A tyrosine in a run of five along one strand stands out at this site on DNA-directed RNA polymerase subunit Rpo5 from Thermococcus kodakarensis. The binder is a nanobody, numbered sequentially rather than by an antibody scheme. All structures and outcomes here are computed predictions, not assay results.

Target: MAAKKEFNIFDHVLVPEHRILSEEEKEELLKKYRIRISQLPQIKASDPAVVALGAKPGDVIEIKRKSPTAGYYYYYRLVVED

Starting nanobody: QVQLVESGGGMVQPGGSLRLSCAASGFTFMFYGMHWVRRAPGKGPEWVSTIGPFDGPTSYADSVEGRFTISRDNAKNTLYLQMNSLKPEDTALYYCAKDTDDIYDYENGYWGQGTQVTVSS

Folding the sequences together gives this model.
Amino acid sequence: MAAKKEFNIFDHVLVPEHRILSEEEKEELLKKYRIRISQLPQIKASDPAVVALGAKPGDVIEIKRKSPTAGYYYYYRLVVED
Amino acid sequence: QVQLVESGGGMVQPGGSLRLSCAASGFTFMFYGMHWVRRAPGKGPEWVSTIGPFDGPTSYADSVEGRFTISRDNAKNTLYLQMNSLKPEDTALYYCAKDTDDIYDYENGYWGQGTQVTVSS
């Protein structure tokens, strides 16, 4: 059975907070979870969030996402060329 | 292709417990936030719980906090919901849901066909 997009379970969020990881932070992330940088989900260099940060291909950005109740969790994306 | 398969539902008396599982495939599970959503008879969808990527923080709807525990096993690509002290009001079809890849799109996601939980005497 294929998973499908069916329901809106969160309030609308326009633009999440985000920042570029330092090289040390990037290395710590990869080591902690035993992953290679190429395994990270990607974001295009032309994406508005990437452009706003001045991030370049090869950078890893951290994206803050609100949980429905008040906490936060973080996504990570590798910036790649368009 | 993203696939999410819920299991572990069933019939239980009030005060009982169930553990739901959601087997995920078609994406790198540990990078995504995951959720449980339920739909009770005659009602729209209700968010139940969320766990963030990796070891994520967890969060819960007020109606289930203290009774339900969300967890994930990233090595097995499996999401869980431990439901304790079940009430008739918890009767619903329970869905496992994955965040989209689109960082701007909180309204849409992937989810499975659900697993039925029925709590009655």

That tyrosine, target Y73, meets the binder's CDR2 and CDR3 loops. Each trial makes swaps in the parent sequence, the best binder so far.

## Trial 1: Position 109

Problem: What does G109→P do in CDR3?

Solution: The modelled interaction gets much stronger, and the swap is kept. Glycine's backbone hydrogen bond to target K5 disappears, and proline makes no steady contact. Elsewhere, binder H35, F54 and S59 gain contacts with target P68, I35 and S67, respectively. Proline may help indirectly by stiffening the loop.

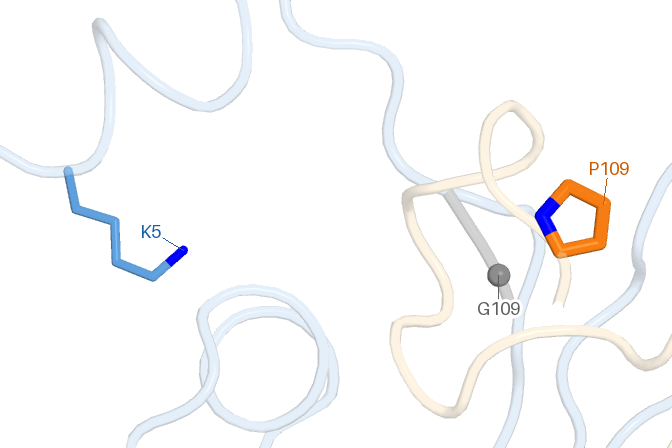
G109→P beside target K5, with the old side chain gray, the new one orange and target residues blue. Here and below, any dashes link polar atoms that lie close in one sampled model; only those that persist from model to model count as bonds in the text.

## Trial 2: Position 32

Problem: How does Y32→V fare in CDR1?

Solution: Predicted binding is essentially unchanged, so tyrosine stays. It only grazes target P41 and Y75, and valine still brushes the latter, suggesting there is little packing to lose.

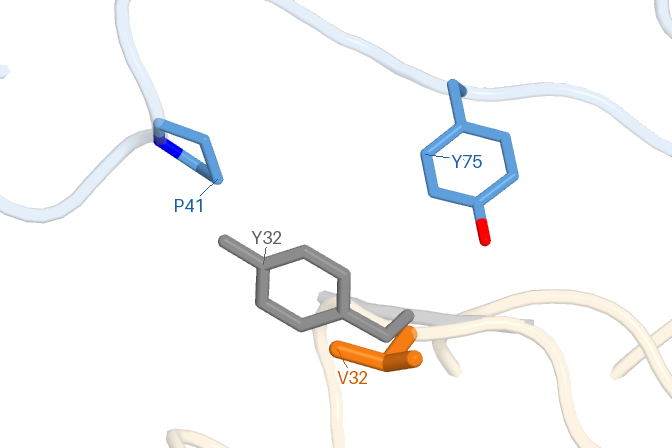
Y32→V with target P41 and Y75.

## Trial 3: Positions 31 and 104

Problem: What follows from F31→V + Y104→H, in CDR1 and CDR3?

Solution: The pair strengthens the modelled interaction and enters the parent sequence. Phenylalanine lies against target I35, Q39, L40 and P41, while valine keeps only P41. Histidine preserves the hydrogen bond to target D47 but gives up target P16 and A49. Binder Y32 now packs against target P41, so CDR1 may sit more snugly, though neither swap can be credited alone.

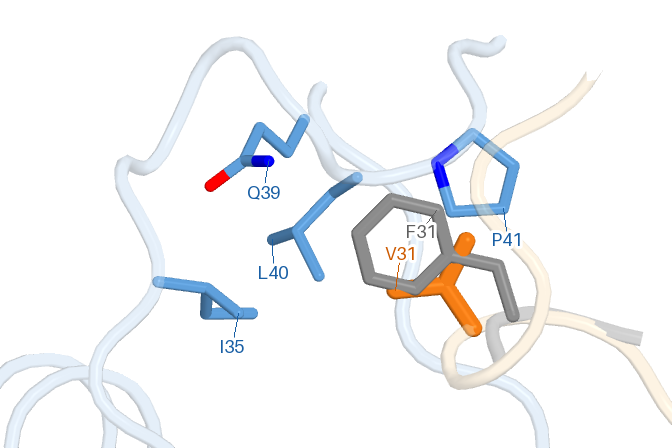
F31→V with target I35, Q39, L40 and P41.

## Trial 4: Position 32

Problem: What does Y32→V do in this parent sequence?

Solution: This time the modelled interaction is far weaker, and the swap is dropped. The tyrosine now rests against target P41 and Y75, and with valine no reliable binding arrangement emerges. The ring seems to matter more after the preceding swaps, perhaps because its neighbor is smaller.

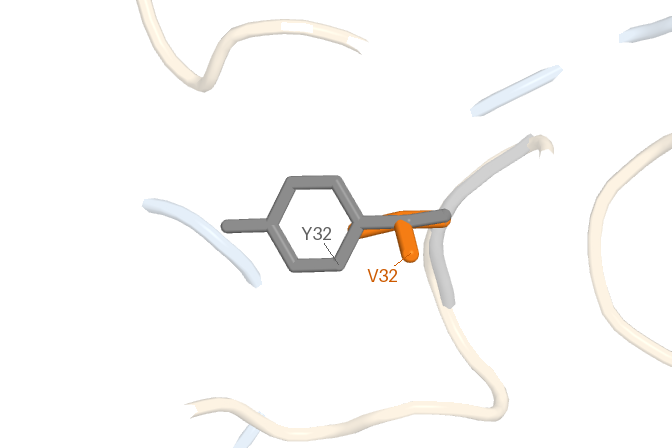
Y32→V, with the parent binder overlaid on the new pose.

## Trial 5: Positions 30 and 50

Problem: What comes of M30→Y + T50→N, in CDR1 and CDR2?

Solution: Predicted binding weakens sharply, and neither swap stays. Methionine packs against target I35, while threonine hydrogen-bonds to target S67 and touches target Y73. The variant cannot be placed with confidence, and this trial cannot separate the two effects.

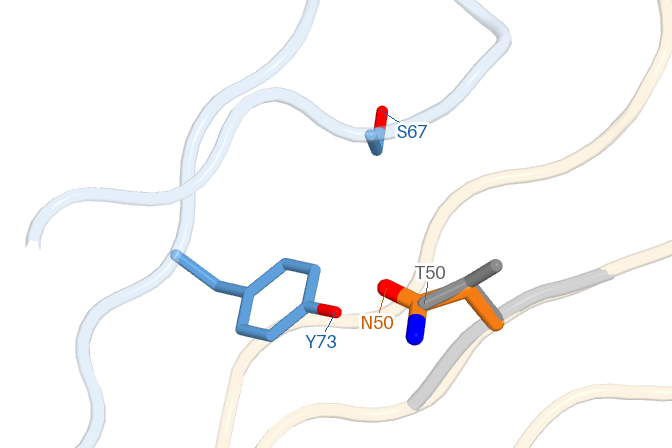
T50→N with target S67 and Y73, the parent binder overlaid on the new pose.

## Trial 6: Position 55

Problem: How does CDR2 respond to D55→W?

Solution: The modelled interaction gets weaker, so aspartate remains. Tryptophan still leans on target Y33 but loses the hydrogen bond to it. Binder F54 also parts from target L29 and Y76, suggesting that the bulky ring disturbs its neighbor's packing.

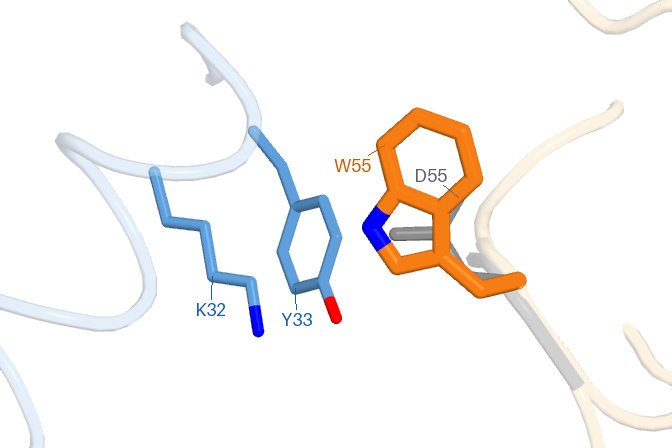
D55→W with target K32 and Y33.

## Trial 7: Position 50

Problem: What about T50→N alone?

Solution: A slightly weaker modelled interaction leaves threonine in place. Asparagine keeps the hydrogen bond to target S67 and the contact with target Y73, but no longer packs against the serine. The large loss in trial 5 therefore probably involves M30→Y, alone or in combination.

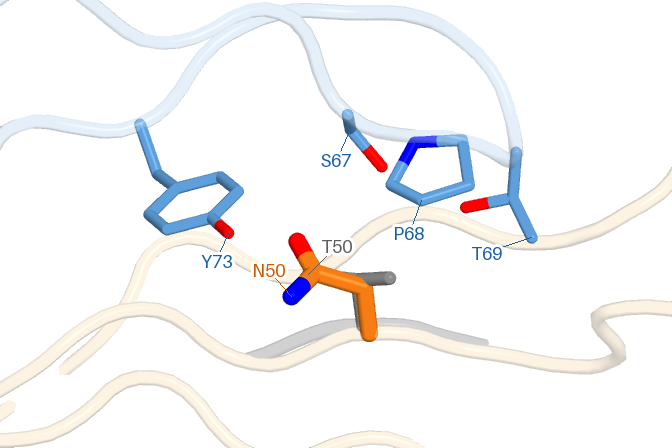
T50→N with target S67, P68, T69 and Y73.

## Trial 8: Position 101

Problem: What happens when D101→E lengthens a CDR3 side chain?

Solution: Predicted binding holds about level, and the parent sequence stands. Both residues hydrogen-bond to target R77 through their backbone, which plausibly makes side-chain length unimportant.

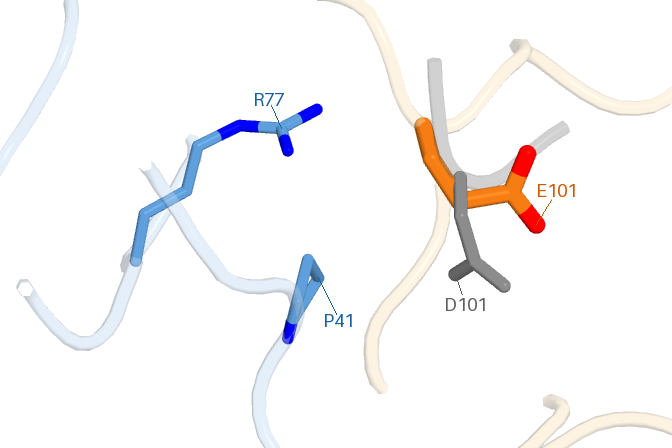
D101→E with target P41 and R77.

## Trial 9: Position 30

Problem: Where does M30→V in CDR1 lead?

Solution: The modelled interaction hardly changes, and methionine is retained. The shorter valine only skims target Y33 and I35, while binder T28 gains a contact with target Q39. Methionine's packing against target I35 appears dispensable or compensated.

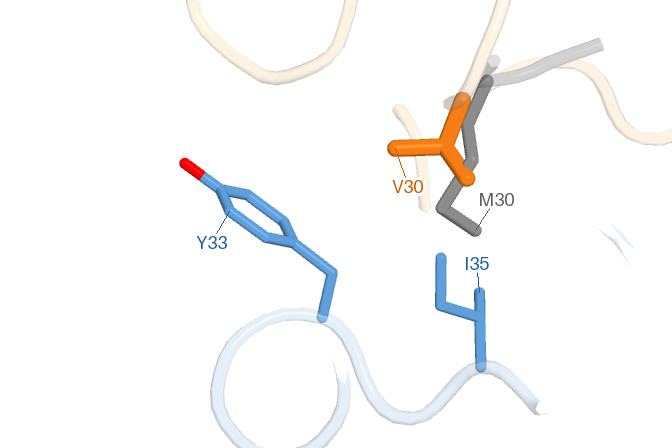
M30→V with target Y33 and I35.

## Trial 10: Position 31

Problem: What is the effect of V31→L in CDR1?

Solution: The modelled interaction becomes much weaker, so valine stays. Valine sits against target P41, whereas leucine yields no trustworthy complex. Size alone is a poor explanation, since the larger phenylalanine fits in earlier designs, and the contacts leave the cause open.

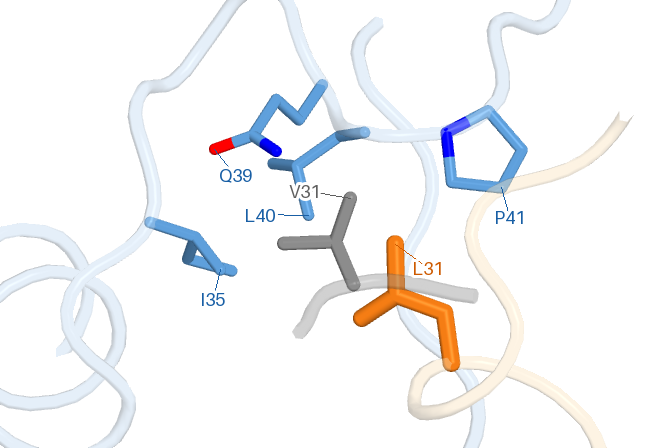
V31→L with target I35, Q39, L40 and P41.

## Trial 11: Position 52

Problem: How does G52→L play out in CDR2?

Solution: Predicted binding is far weaker, and the swap is discarded. Glycine lies just within reach of target Y73, and the leucine variant finds no convincing placement. There may be no room for a large side chain.

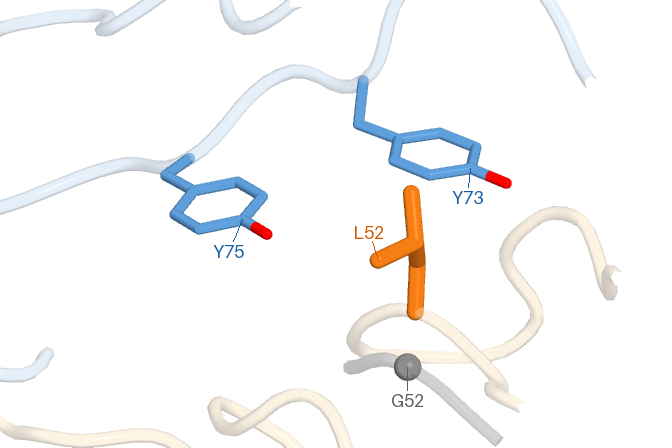
G52→L with target Y73 and Y75.

## Trial 12: Position 57

Problem: What does P57→Y change in CDR2?

Solution: It greatly weakens the modelled interaction and is not kept. Proline rests on target Y73, and tyrosine reaches target Y72 as well, but the binder shifts. Hydrogen bonds from binder G33 to target Y75 and from binder T50 to target S67 vanish, probably outweighing the added packing.

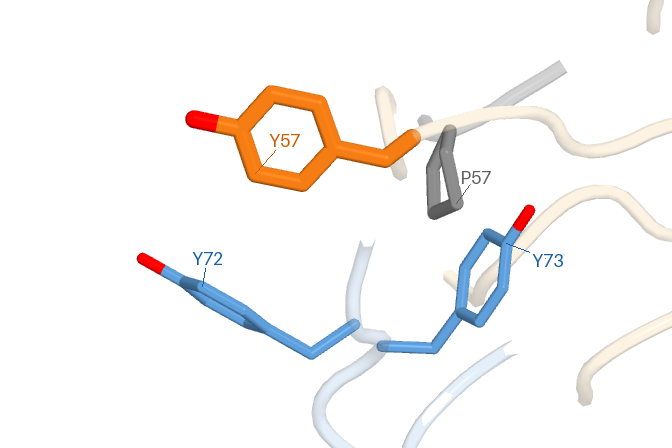
P57→Y with target Y72 and Y73.

## Trial 13: Positions 31 and 54

Problem: How does V31→I + F54→D fare, across CDR1 and CDR2?

Solution: The modelled interaction is much weaker, and both swaps are dropped. Valine touches target P41, and phenylalanine covers target L29, Y33, I35 and Y76; the variant has no dependable pose. A charge should suit that hydrophobic patch poorly, but isoleucine may also contribute.

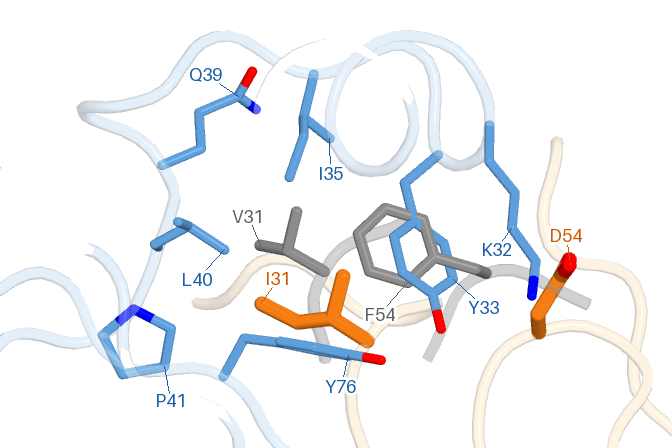
V31→I + F54→D with target residues including Y33, I35, P41 and Y76.

## Trial 14: Position 32

Problem: What results from Y32→W in CDR1?

Solution: The modelled interaction gets slightly stronger, and tryptophan joins the parent sequence. It packs against target P41 and Y75, just as tyrosine does. Its broader ring may cover them a little more fully.

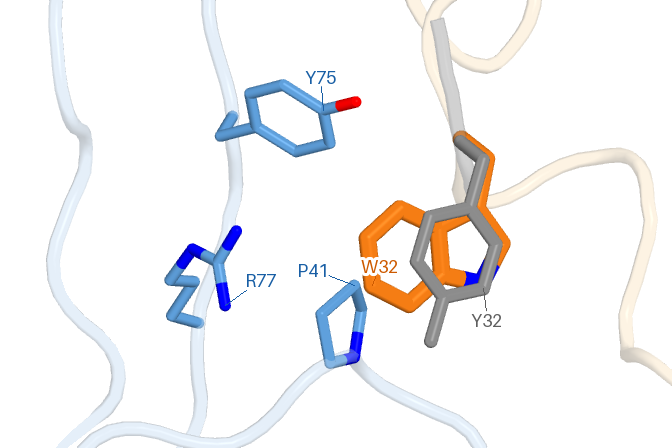
Y32→W with target P41, Y75 and R77.

## Trial 15: Positions 32 and 54

Problem: What about W32→Y + F54→I, in CDR1 and CDR2?

Solution: Predicted binding weakens greatly, so the parent sequence stands. No credible complex emerges. Tyrosine merely restores the previous, nearly as good ring against target P41 and Y75, which points to F54→I. Branched isoleucine probably cannot replace a flat ring across target L29, Y33, I35 and Y76.

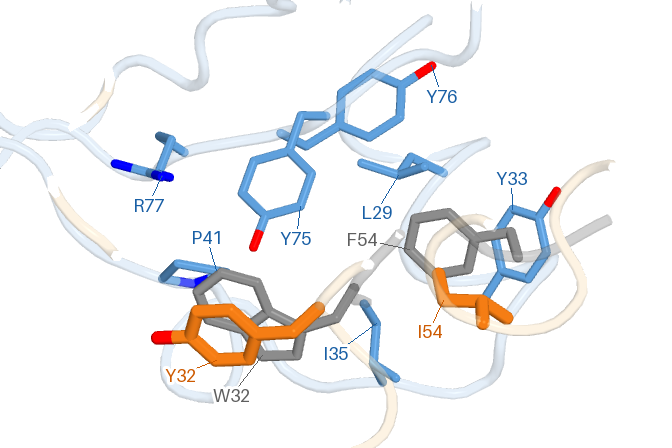
W32→Y + F54→I with target residues including L29, Y33, I35, P41, Y75 and Y76.

## Trial 16: Positions 54 and 55

Problem: What does F54→L + D55→E do within CDR2?

Solution: Together they weaken the modelled interaction, and neither is kept. Leucine holds target Y33 and Y76 but misses target L29 and I35. Glutamate trades the hydrogen bond to target Y33 for a salt bridge with target K32. Reduced hydrophobic coverage may be responsible, though neither swap is isolated.

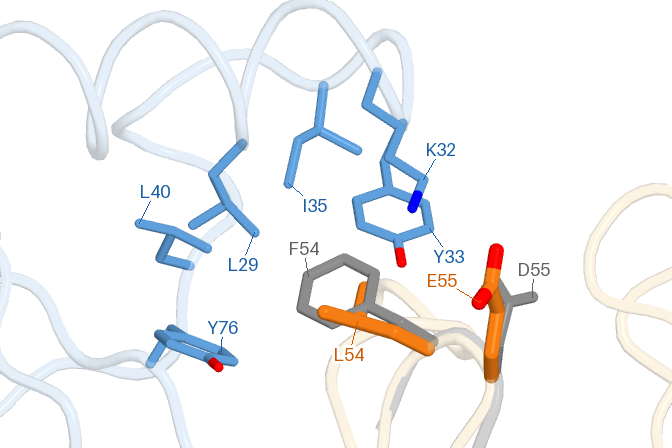
F54→L + D55→E with target L29, K32, Y33, I35, L40 and Y76.

## Trial 17: Position 57

Problem: How does CDR2 take P57→W?

Solution: A far weaker modelled interaction leaves proline in place. Proline packs against target Y73, while the tryptophan variant cannot be reliably positioned. As with tyrosine, added bulk or the loss of proline's backbone constraint could be the cause.

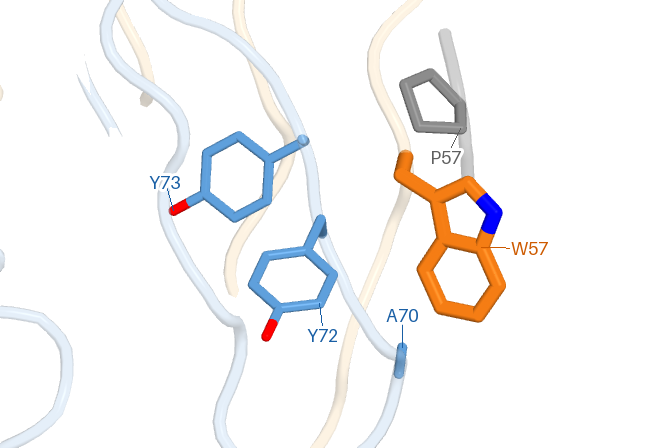
P57→W with target A70, Y72 and Y73.

## What the target wants

The best design carries G109→P + F31→V + Y104→H + Y32→W, and its modelled interaction is far stronger than the starting nanobody's.

Final nanobody: QVQLVESGGGMVQPGGSLRLSCAASGFTFMVWGMHWVRRAPGKGPEWVSTIGPFDGPTSYADSVEGRFTISRDNAKNTLYLQMNSLKPEDTALYYCAKDTDDIHDYENPYWGQGTQVTVSS

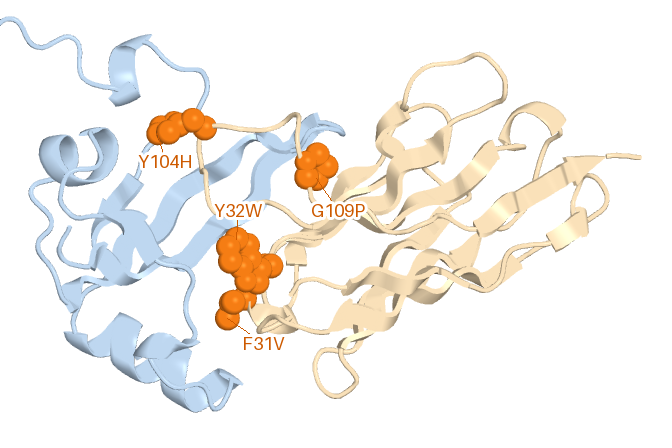
The final complex, with the target pale blue, the binder pale orange and side chains that differ from the start as orange spheres.

The predictions favor phenylalanine at binder position 54, on the hydrophobic patch of target L29, Y33, I35 and Y76, with binder D55 hydrogen-bonding alongside. Around target P41 and Y75, they favor valine at binder position 31 paired with an aromatic at 32, tryptophan by a small margin. Near target Y73 they prefer the binder's compact T50, G52 and P57, and in CDR3 they favor P109 despite its lack of steady contact.

Binder D99 forms a salt bridge with target R65 and hydrogen-bonds to target Y73 and Y75, though no swap tests it. The predictions tolerate valine at binder position 30 and glutamate at 101. They argue against bulky side chains at 52, 55 and 57, leucine at 31, losing the ring at 54 and, less certainly, tyrosine at 30.